Side-chain swaps in a minibinder against a Hypericibacter PAS domain protein

The target was a PAS domain-containing protein from Hypericibacter, and the sequence used may represent a single domain of it. The binder was a helical miniprotein of 63 residues. All structures and outcomes here were computed, with no binding measurements behind them.

Target sequence: MLCRYDIPLAEVRAGIVHELDAYWRSKRGGKDIPGWSDIDPAEMKRMLPCLFVVEILREPFRVYYRLVGTKASLFRGDLTGRFLDEIEECTVKAREELAGFYRLAAEERRPVFCEDEVTVGGGIQAFFGGIFPLAPEGRPVDRCLAIEDFGATKPKKVATHQRGMHHWWVQRTR

Starting binder: MEKERLSKEEIKEVIREKVKEYREKGISKTDLPFDIFFYVESNFENISSDEIFKLLKEVLEEV

Folding the sequences together gives this model.
């Protein structure tokens, strides 16, 4: 098994995912989930390099990458301004799996967590991530904060000369 | 990505310019600090997240 979806938070071994979970819960203000207007990036500085700010569209369901942190961009490519379903650098299966992950968070209005194993620099590394839904009070989810911890691992030649290849996703399916 | 190296005062001037630009474009109050942070982080080296938000706070307090 190379990817585990919807795992318990207790199984996530990445501190920044736990930090975002604690922050997200602190912003609920008595609601089931916080809204985008409740979020202040100055309060989440440590998380920002690994963060994805995502817009959730409906009819049809689509995931739009509004902002991508610089470390996340090094591992996943610069997805800012792109729809997930149009990222042709990834397999259709990978795009659909990730979209399903966002849909789960949005429809169930709760964080969802994952563990993924990838080959990096000749070794196997576990990456952990989380998707945290946001909604205006009484309204459908319209955004998510997503985060992935890449640890101390440096991106393996996914950079400029192999752009268009989301090596993390390809290695995961292998 | 190639990043520029500027002094903190020069980066503050850039932030001031971008705050004005983004406000004129109708960027929301909630979006503004995210957009500024990621712009500065993507384009300039040798500046920390703390320093970016400190400079942004100073700019926003100027009126």
């Amino acid at each position: 098994m190379l990817c585990r979806y919807d795992i318990p938070l207790a199984e996530v071994r990445a501190g920044i995912v736990h930090e975002l979970d604690a922050y997200w819960r602190s912003k609920r203000g008595g609601k089931d989930i916080p809204g985008w207007s409740d979020i202040d990036p100055a309060e989440m500085k440590r998380m920002l390099p690994c963060l994805f700010v995502v817009e959730i569209l409906r009819e049809p369901f689509r995931v739009y990458y509004r902002l991508v942190g610089t470390k996340a961009s090094l591992f996943r490519g610069d997805l800012t301004g792109r729809f997930l379903d149009e990222i042709e650098e990834c397999t259709v299966k990978a795009r659909e799996e990730l979209a399903g992950f966002y849909r789960l968070a949005a429809e169930e209005r709760r964080p969802v967590f994952c563990e993924d194993e990838v080959t990096v620099g000749g070794g196997i590394q576990a990456f952990f991530g989380g998707i945290f839904p946001l909604a205006p009070e009484g309204r459908p989810v319209d955004r998510c904060l997503a985060i992935e911890d890449f640890g101390a691992t440096k991106p393996k030649k996914v950079a400029t000369h192999q752009r268009g290849m989301h090596h993390w996703w390809v290695q995961r399916t292998r | 990505m190639e990043k520029e190296r500027l002094s903190k005062e020069e980066i503050k001037e850039v932030i001031r310019e971008k705050v004005k630009e983004y406000r004129e474009k109708g960027i929301s109050k909630t979006d503004l600090p995210f957009d500024i942070f990621f712009y500065v982080e993507s384009n300039f080296e040798n500046i920390s997240s703390d320093e970016i938000f400190k400079l942004l706070k100073e700019v926003l307090e100027e009126v």

The site on the target combined helical residues, including W36, P41, K45, L48 and T70, with strand residues, including V53, R66, L67 and V68, and nearby loops. The binder faced it with its second and third helices. Each candidate carried two swaps and was compared with the template, meaning the best design up to that point. Swap positions always refer to the binder.

1. The first candidate changed F to I at position 37 and E to W at position 41, both in helix 2. F37 had rested on target L48, and E41 had hydrogen-bonded to target T70. Basically, the pair pushed predicted binding far downward. The new W41 reached target L48, P49 and T70, but I37 found no steady partner, and binder D31 lost its salt bridges to target R66 and R143. The bulky ring may have disturbed how the helix sat.

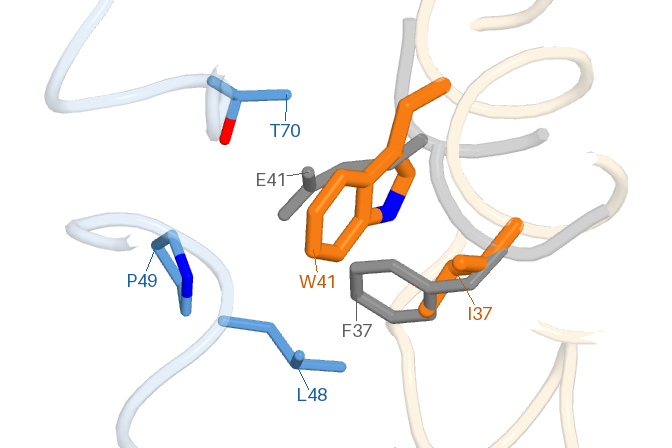
The swaps E to W at position 41 and F to I at position 37 near target L48, P49 and T70, with old side chains gray, new ones orange and target residues blue. Dashes in these pictures mark polar contacts in a single prediction; some don't hold up in repeat predictions, and the text doesn't count them.

2. Next came T to E at position 30 and F to E at position 34, in the same helix. T30 had touched target W36 and S37, while F34 had nestled among target W36, I39, P41, M44, V53 and L67. The predicted affinity trailed the template's by a wide margin. No reliable binding pose emerged, plausibly because a charge is costly to bury among nonpolar side chains.

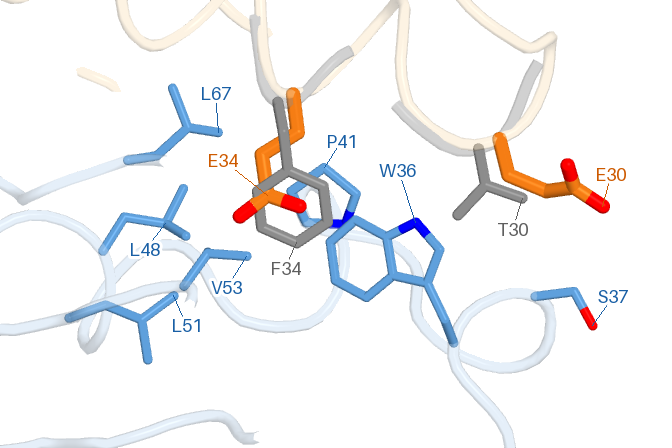
F to E at position 34 and T to E at position 30, laid onto the earlier pose near target W36, S37, P41 and L67.

3. This candidate changed I to K at position 27, in a loop, and F to Q at position 53, in helix 3. I27 had grazed target R66, and F53 had covered target P41, A42, K45 and L48. Relative to the template, the modelled interaction was weaker. The binder shifted, Q53 only brushed target D40 and A42, and K27 lay near the similarly charged target R66. Lost packing and repulsion could both have contributed.

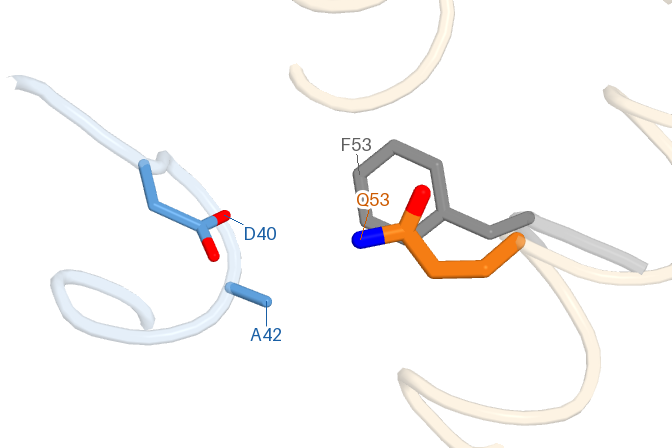
F to Q at position 53 near target D40 and A42, with the old binder laid onto the new pose.

4. Here F to I at position 34 joined F to Q at position 53, replacing the rings that lay on the target's W36 patch and its P41 to L48 stretch. In the prediction, this drove binding sharply down. The binder could not be placed with confidence. Isoleucine is nonpolar but smaller and branched, so greasiness alone may not have sufficed, though Q53 clouded that reading.

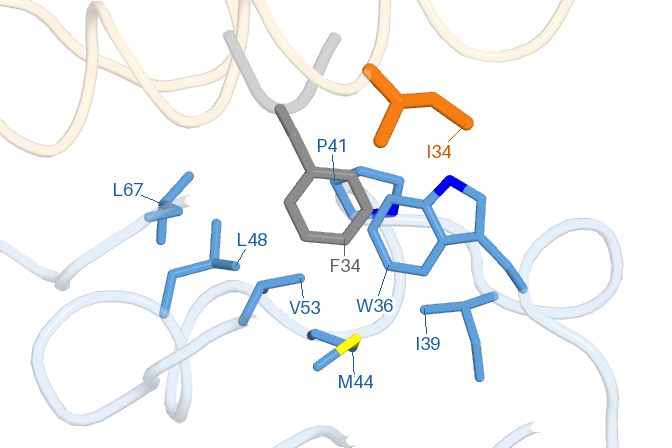
F to I at position 34, with target W36, I39, P41, M44, V53 and L67.

5. The swaps were I to V at position 27 and F to L at position 38. I27 had lain at the edge of target R66, whereas F38, in helix 2, had spanned target L48, L67, V68 and G69. The computed affinity fell far short of the template's. The pose became uncertain. Position 38 was the likelier cause, since a flat ring can lie against the backbone around a glycine in a way leucine cannot.

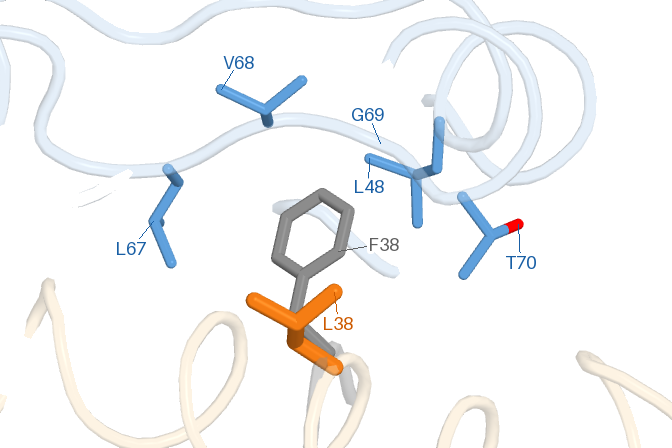
F to L at position 38, with target L48, L67, V68, G69 and T70.

6. This candidate combined F to E at position 34 with F to V at position 38. The two rings, a helical turn apart, had shared target L67. Against the template, the predicted interaction was much weaker. No dependable pose was found, probably because a charge and a short side chain could not replace that continuous nonpolar surface.

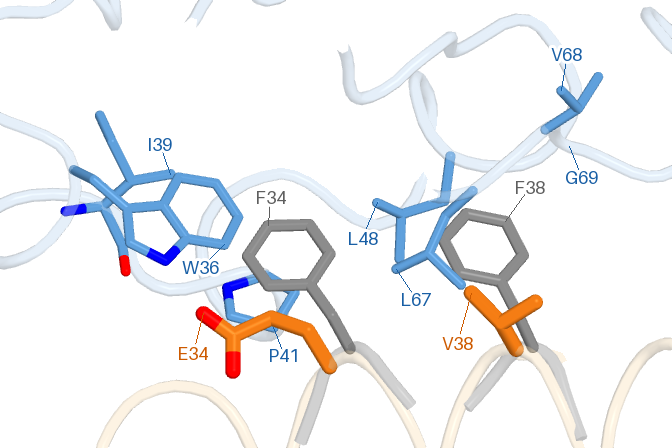
F to E at position 34 and F to V at position 38, laid onto the earlier pose near target W36, L48, L67 and G69.

7. Next were F to Y at position 37 and S to K at position 42, both in helix 2. F37 had leaned on target L48, and S42 had scarcely reached target T70. Together they moved predicted binding upward, and this candidate became the template. Y37 kept the L48 contact, K42 formed a salt bridge with target D78, and binder S49 settled against target K45. Lysine's reach toward an acidic loop residue offered a likely explanation, although neither swap was tested alone.

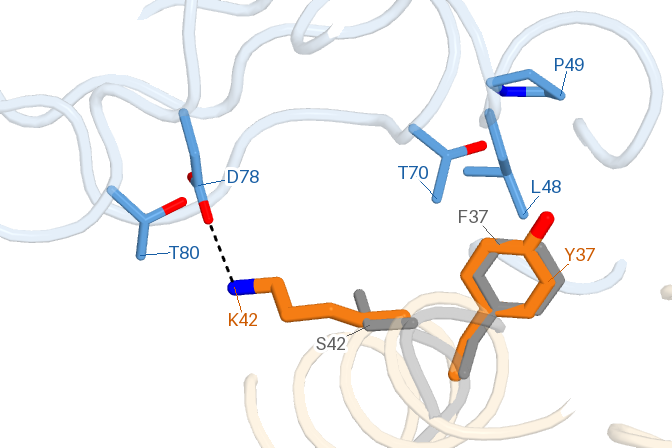
S to K at position 42 and F to Y at position 37, with target L48, T70, D78 and T80.

8. The new template received E to Y at position 41 and K to A at position 42. E41 had hydrogen-bonded to target T70, and K42 had paired with target D78. The expected affinity lagged far behind the template's. Y41 lay on target P49 and T70, while A42 only skimmed T70. The added ring apparently could not repay the loss of both polar interactions.

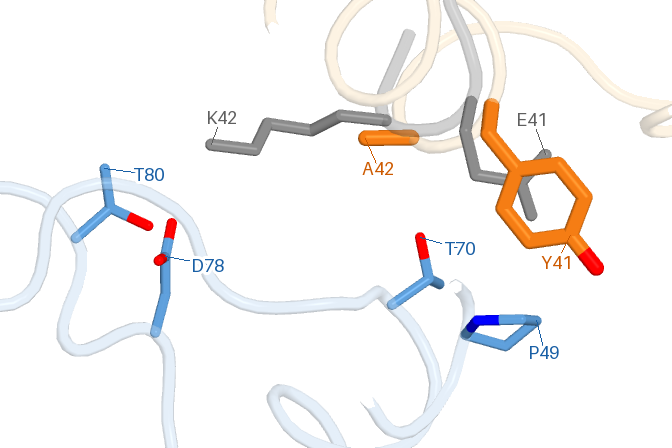
E to Y at position 41 and K to A at position 42, with target P49, T70, D78 and T80.

9. This candidate changed F to H at position 34 and F to M at position 53, whose rings had flanked target P41. Compared with the template, the modelled interaction was far weaker. Its placement was unreliable. Histidine is smaller and more polar, and methionine more flexible, so either may have filled its patch poorly.

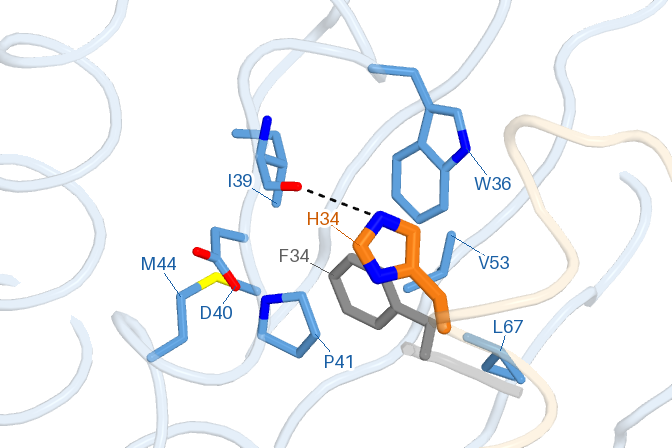
F to H at position 34, with target W36, I39, P41, M44, V53 and L67.

10. Here the swaps were Y to F at position 37 and F to W at position 38. Both old residues had touched target L48, with F38 also covering target L67, V68 and G69. Predicted binding dropped steeply. F37 still met L48, while W38 left it and extended to target L51 and V53. The contacts did not clearly explain the drop, though tryptophan may have been too large.

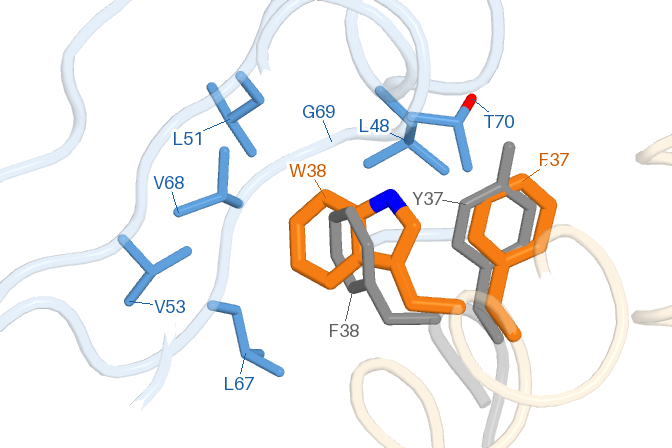
F to W at position 38 and Y to F at position 37, with target L48, L51, V53, L67 and G69.

11. Next came F to L at position 34, in the target's nonpolar patch, and K to E at position 42, opposite target D78. The computed affinity was far below the template's. L34 retained only target W36, P41 and L67, E42 faced a like charge, and neighboring binder residues lost packing. An underfilled patch and repulsion probably acted together.

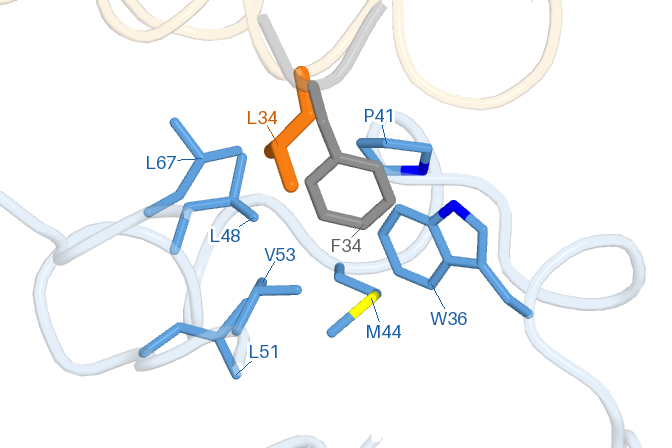
F to L at position 34, with target W36, P41, M44, V53 and L67.

12. This candidate changed Y to F at position 39 and E to Y at position 41, in helix 2. Y39 had no lasting target contact, and E41 had bonded to target T70. Relative to the template, the predicted interaction weakened. F39 likewise had no steady partner, and Y41 touched T70 without the hydrogen bond. The loss was milder than in candidate 8, which also carried Y41, hinting that K42 was useful.

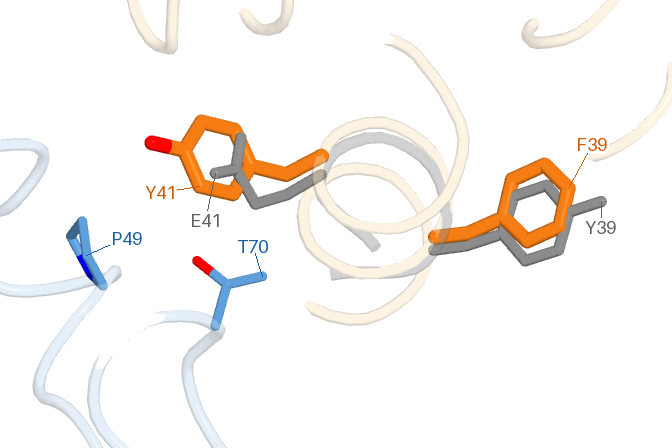
E to Y at position 41 and Y to F at position 39, with target P49 and T70.

13. The swaps were F to M at position 38 and F to L at position 53, whose rings had both contacted target L48. They sent modelled binding far downward. M38 kept only target L67 and G69, L53 lost target K45, and binder F34 slipped off target V53. The smaller side chains seemed to loosen the wider interface.

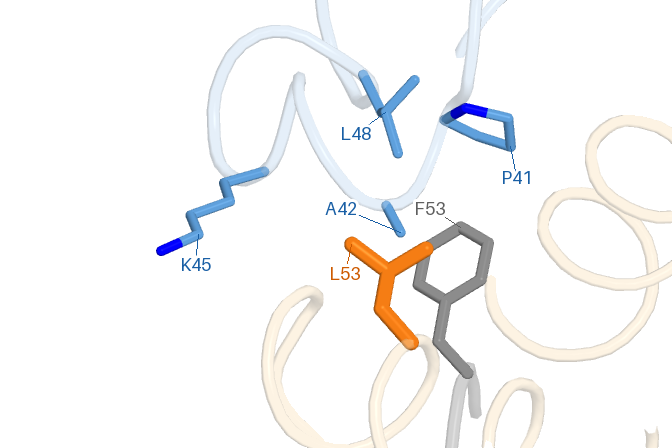
F to L at position 53, with target P41, A42, K45 and L48.

14. Here F to Y at position 34 accompanied D to P at position 35. F34 had filled the patch by target W36, and D35 had formed a salt bridge with target R66. The predicted affinity trailed the template's badly. No convincing pose remained. Tyrosine brought a hydroxyl to nonpolar surroundings, while proline removed a charge and could have distorted helix 2.

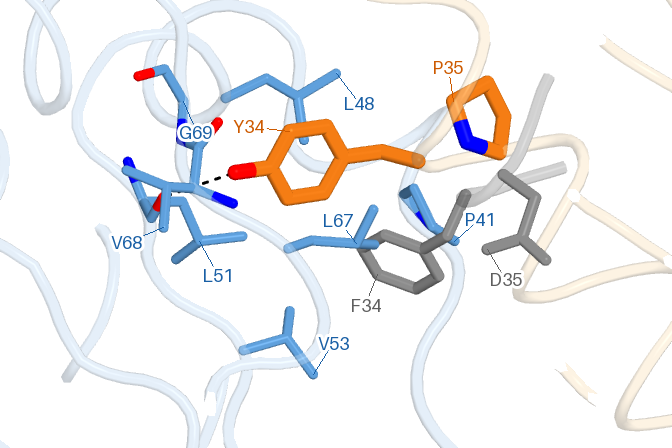
F to Y at position 34 and D to P at position 35, with target P41, L48, V53 and L67.

15. This candidate changed D to L at position 31 and E to P at position 41, in helix 2. D31 had hydrogen-bonded to target W36, and E41 to target T70. Beside the template, the computed interaction was much weaker. L31 lay against target W36 and R66, P41 of the binder had no steady contact, and binder D35 lost its salt bridge. New hydrogen bonds from binder S28 and K42 apparently did not offset these losses and possible proline strain.

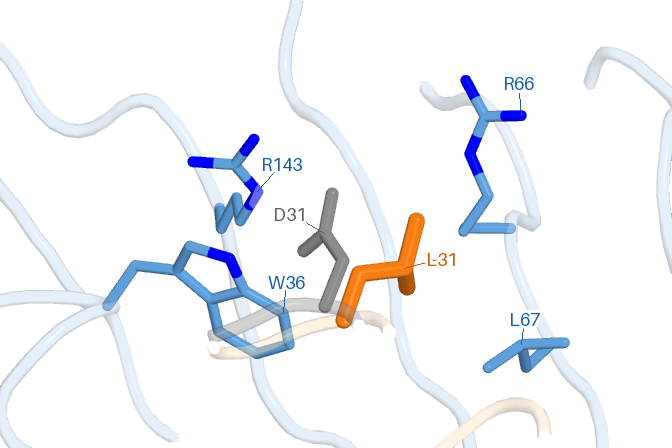
D to L at position 31, with target W36, R66, L67 and R143.

16. Next were P to L at position 33 and E to I at position 41, in helix 2. P33 had touched target P41, and binder E41 had bonded to target T70. The pair raised predicted binding, and this candidate became the template. L33 and I41 packed against the same partners, although the T70 hydrogen bond was gone. Binder T30 now hydrogen-bonded to the backbone of target W36 and I39, and binder F34 traded target M44 for L51. Removing proline may have let the helix seat better, and compact isoleucine may have suited the threonine, but their effects were not separated.

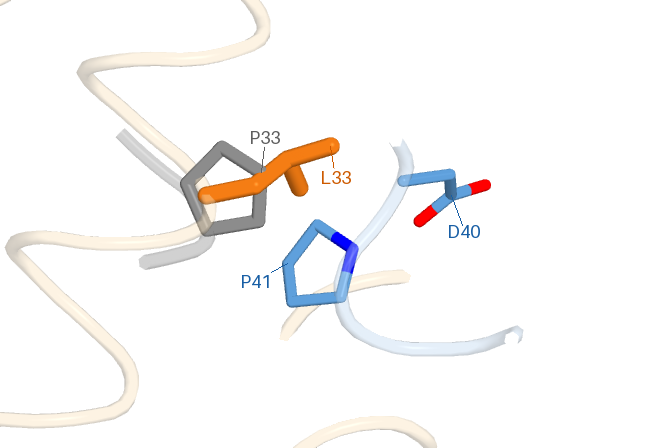
P to L at position 33, with target D40 and P41.

17. This template received D to H at position 35 and F to L at position 53. D35 had paired with target R66, and F53 had covered target P41, A42, K45 and L48. The expected affinity fell below the template's. H35 hydrogen-bonded to R66 and touched target L67, while L53 kept only A42 and K45. Giving up a charge pair and some nonpolar coverage probably outweighed the new contacts.

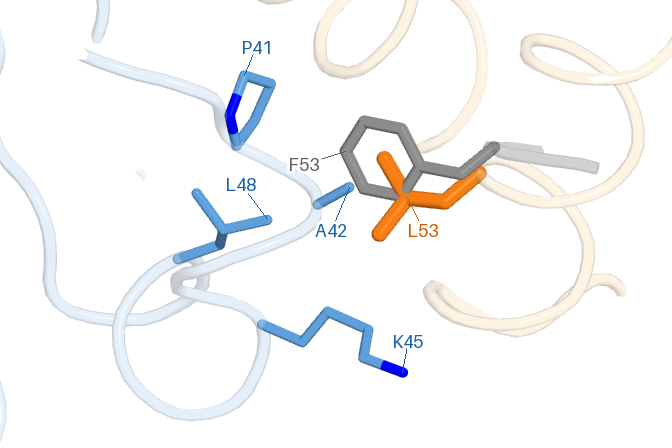
F to L at position 53, with target P41, A42, K45 and L48.

18. This candidate changed F to H at position 34 and D to S at position 35. F34 had sat among target W36, I39, P41, L51, V53 and L67, and D35 had bridged to target R66. Relative to the template, the predicted interaction was far weaker. The binder shifted, carrying H34 to target L48, G69 and T70, where it hydrogen-bonded to T70. S35 made only glancing contacts, and binder T30 lost its backbone hydrogen bonds to the target. The original pair had likely helped hold the helix in register.

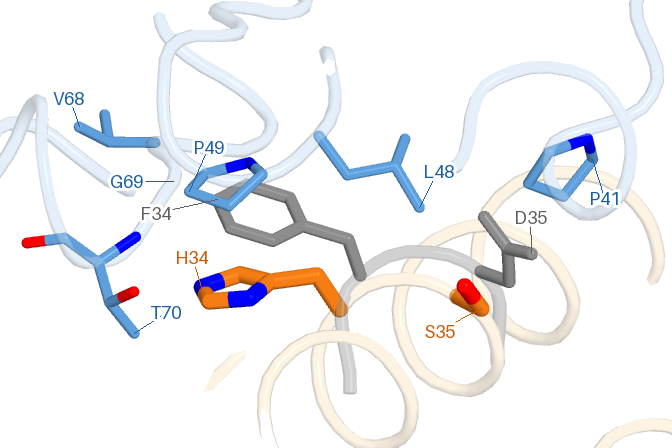
F to H at position 34 and D to S at position 35 near target L48, G69 and T70, with the old binder laid onto the new pose.

The best design overall was candidate 16, which carried L33, Y37, I41 and K42. Its predicted binding was far better than that of the starting binder, and its interface was modelled with confidence.

Final binder: MEKERLSKEEIKEVIREKVKEYREKGISKTDLLFDIYFYVIKNFENISSDEIFKLLKEVLEEV

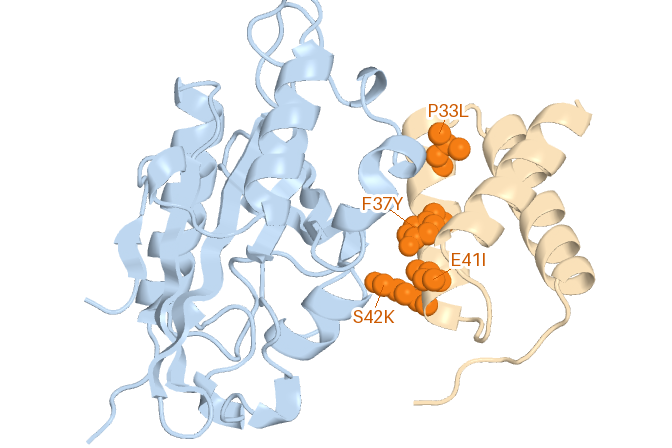
The whole final complex, with the target pale blue, the binder pale orange and side chains that differ from the start as orange spheres.

The predictions favored a core of phenylalanines on the binder: F34 in the patch by target W36, V53 and L67, F38 across target L48 and L67 to G69, and F53 on the target helix from P41 to L48. Every candidate that replaced one fared worse, whether with a smaller, larger or more polar residue, although each carried a second swap.

Around that core, the predictions favored matched polar partners. Binder T30 bonded to the target backbone, and acidic D31, D35 and D50 faced target R143, R66 and K45. Basic K42 paired with target D78 and, in the final model, also hydrogen-bonded to target T80 and the V68 backbone. Leucine at position 33, tyrosine at 37 and isoleucine at 41 completed the favored surface. The changes to avoid, by these predictions, were losing a core phenylalanine, placing like charges near target R66 or D78, putting large rings at position 41 and introducing proline into helix 2.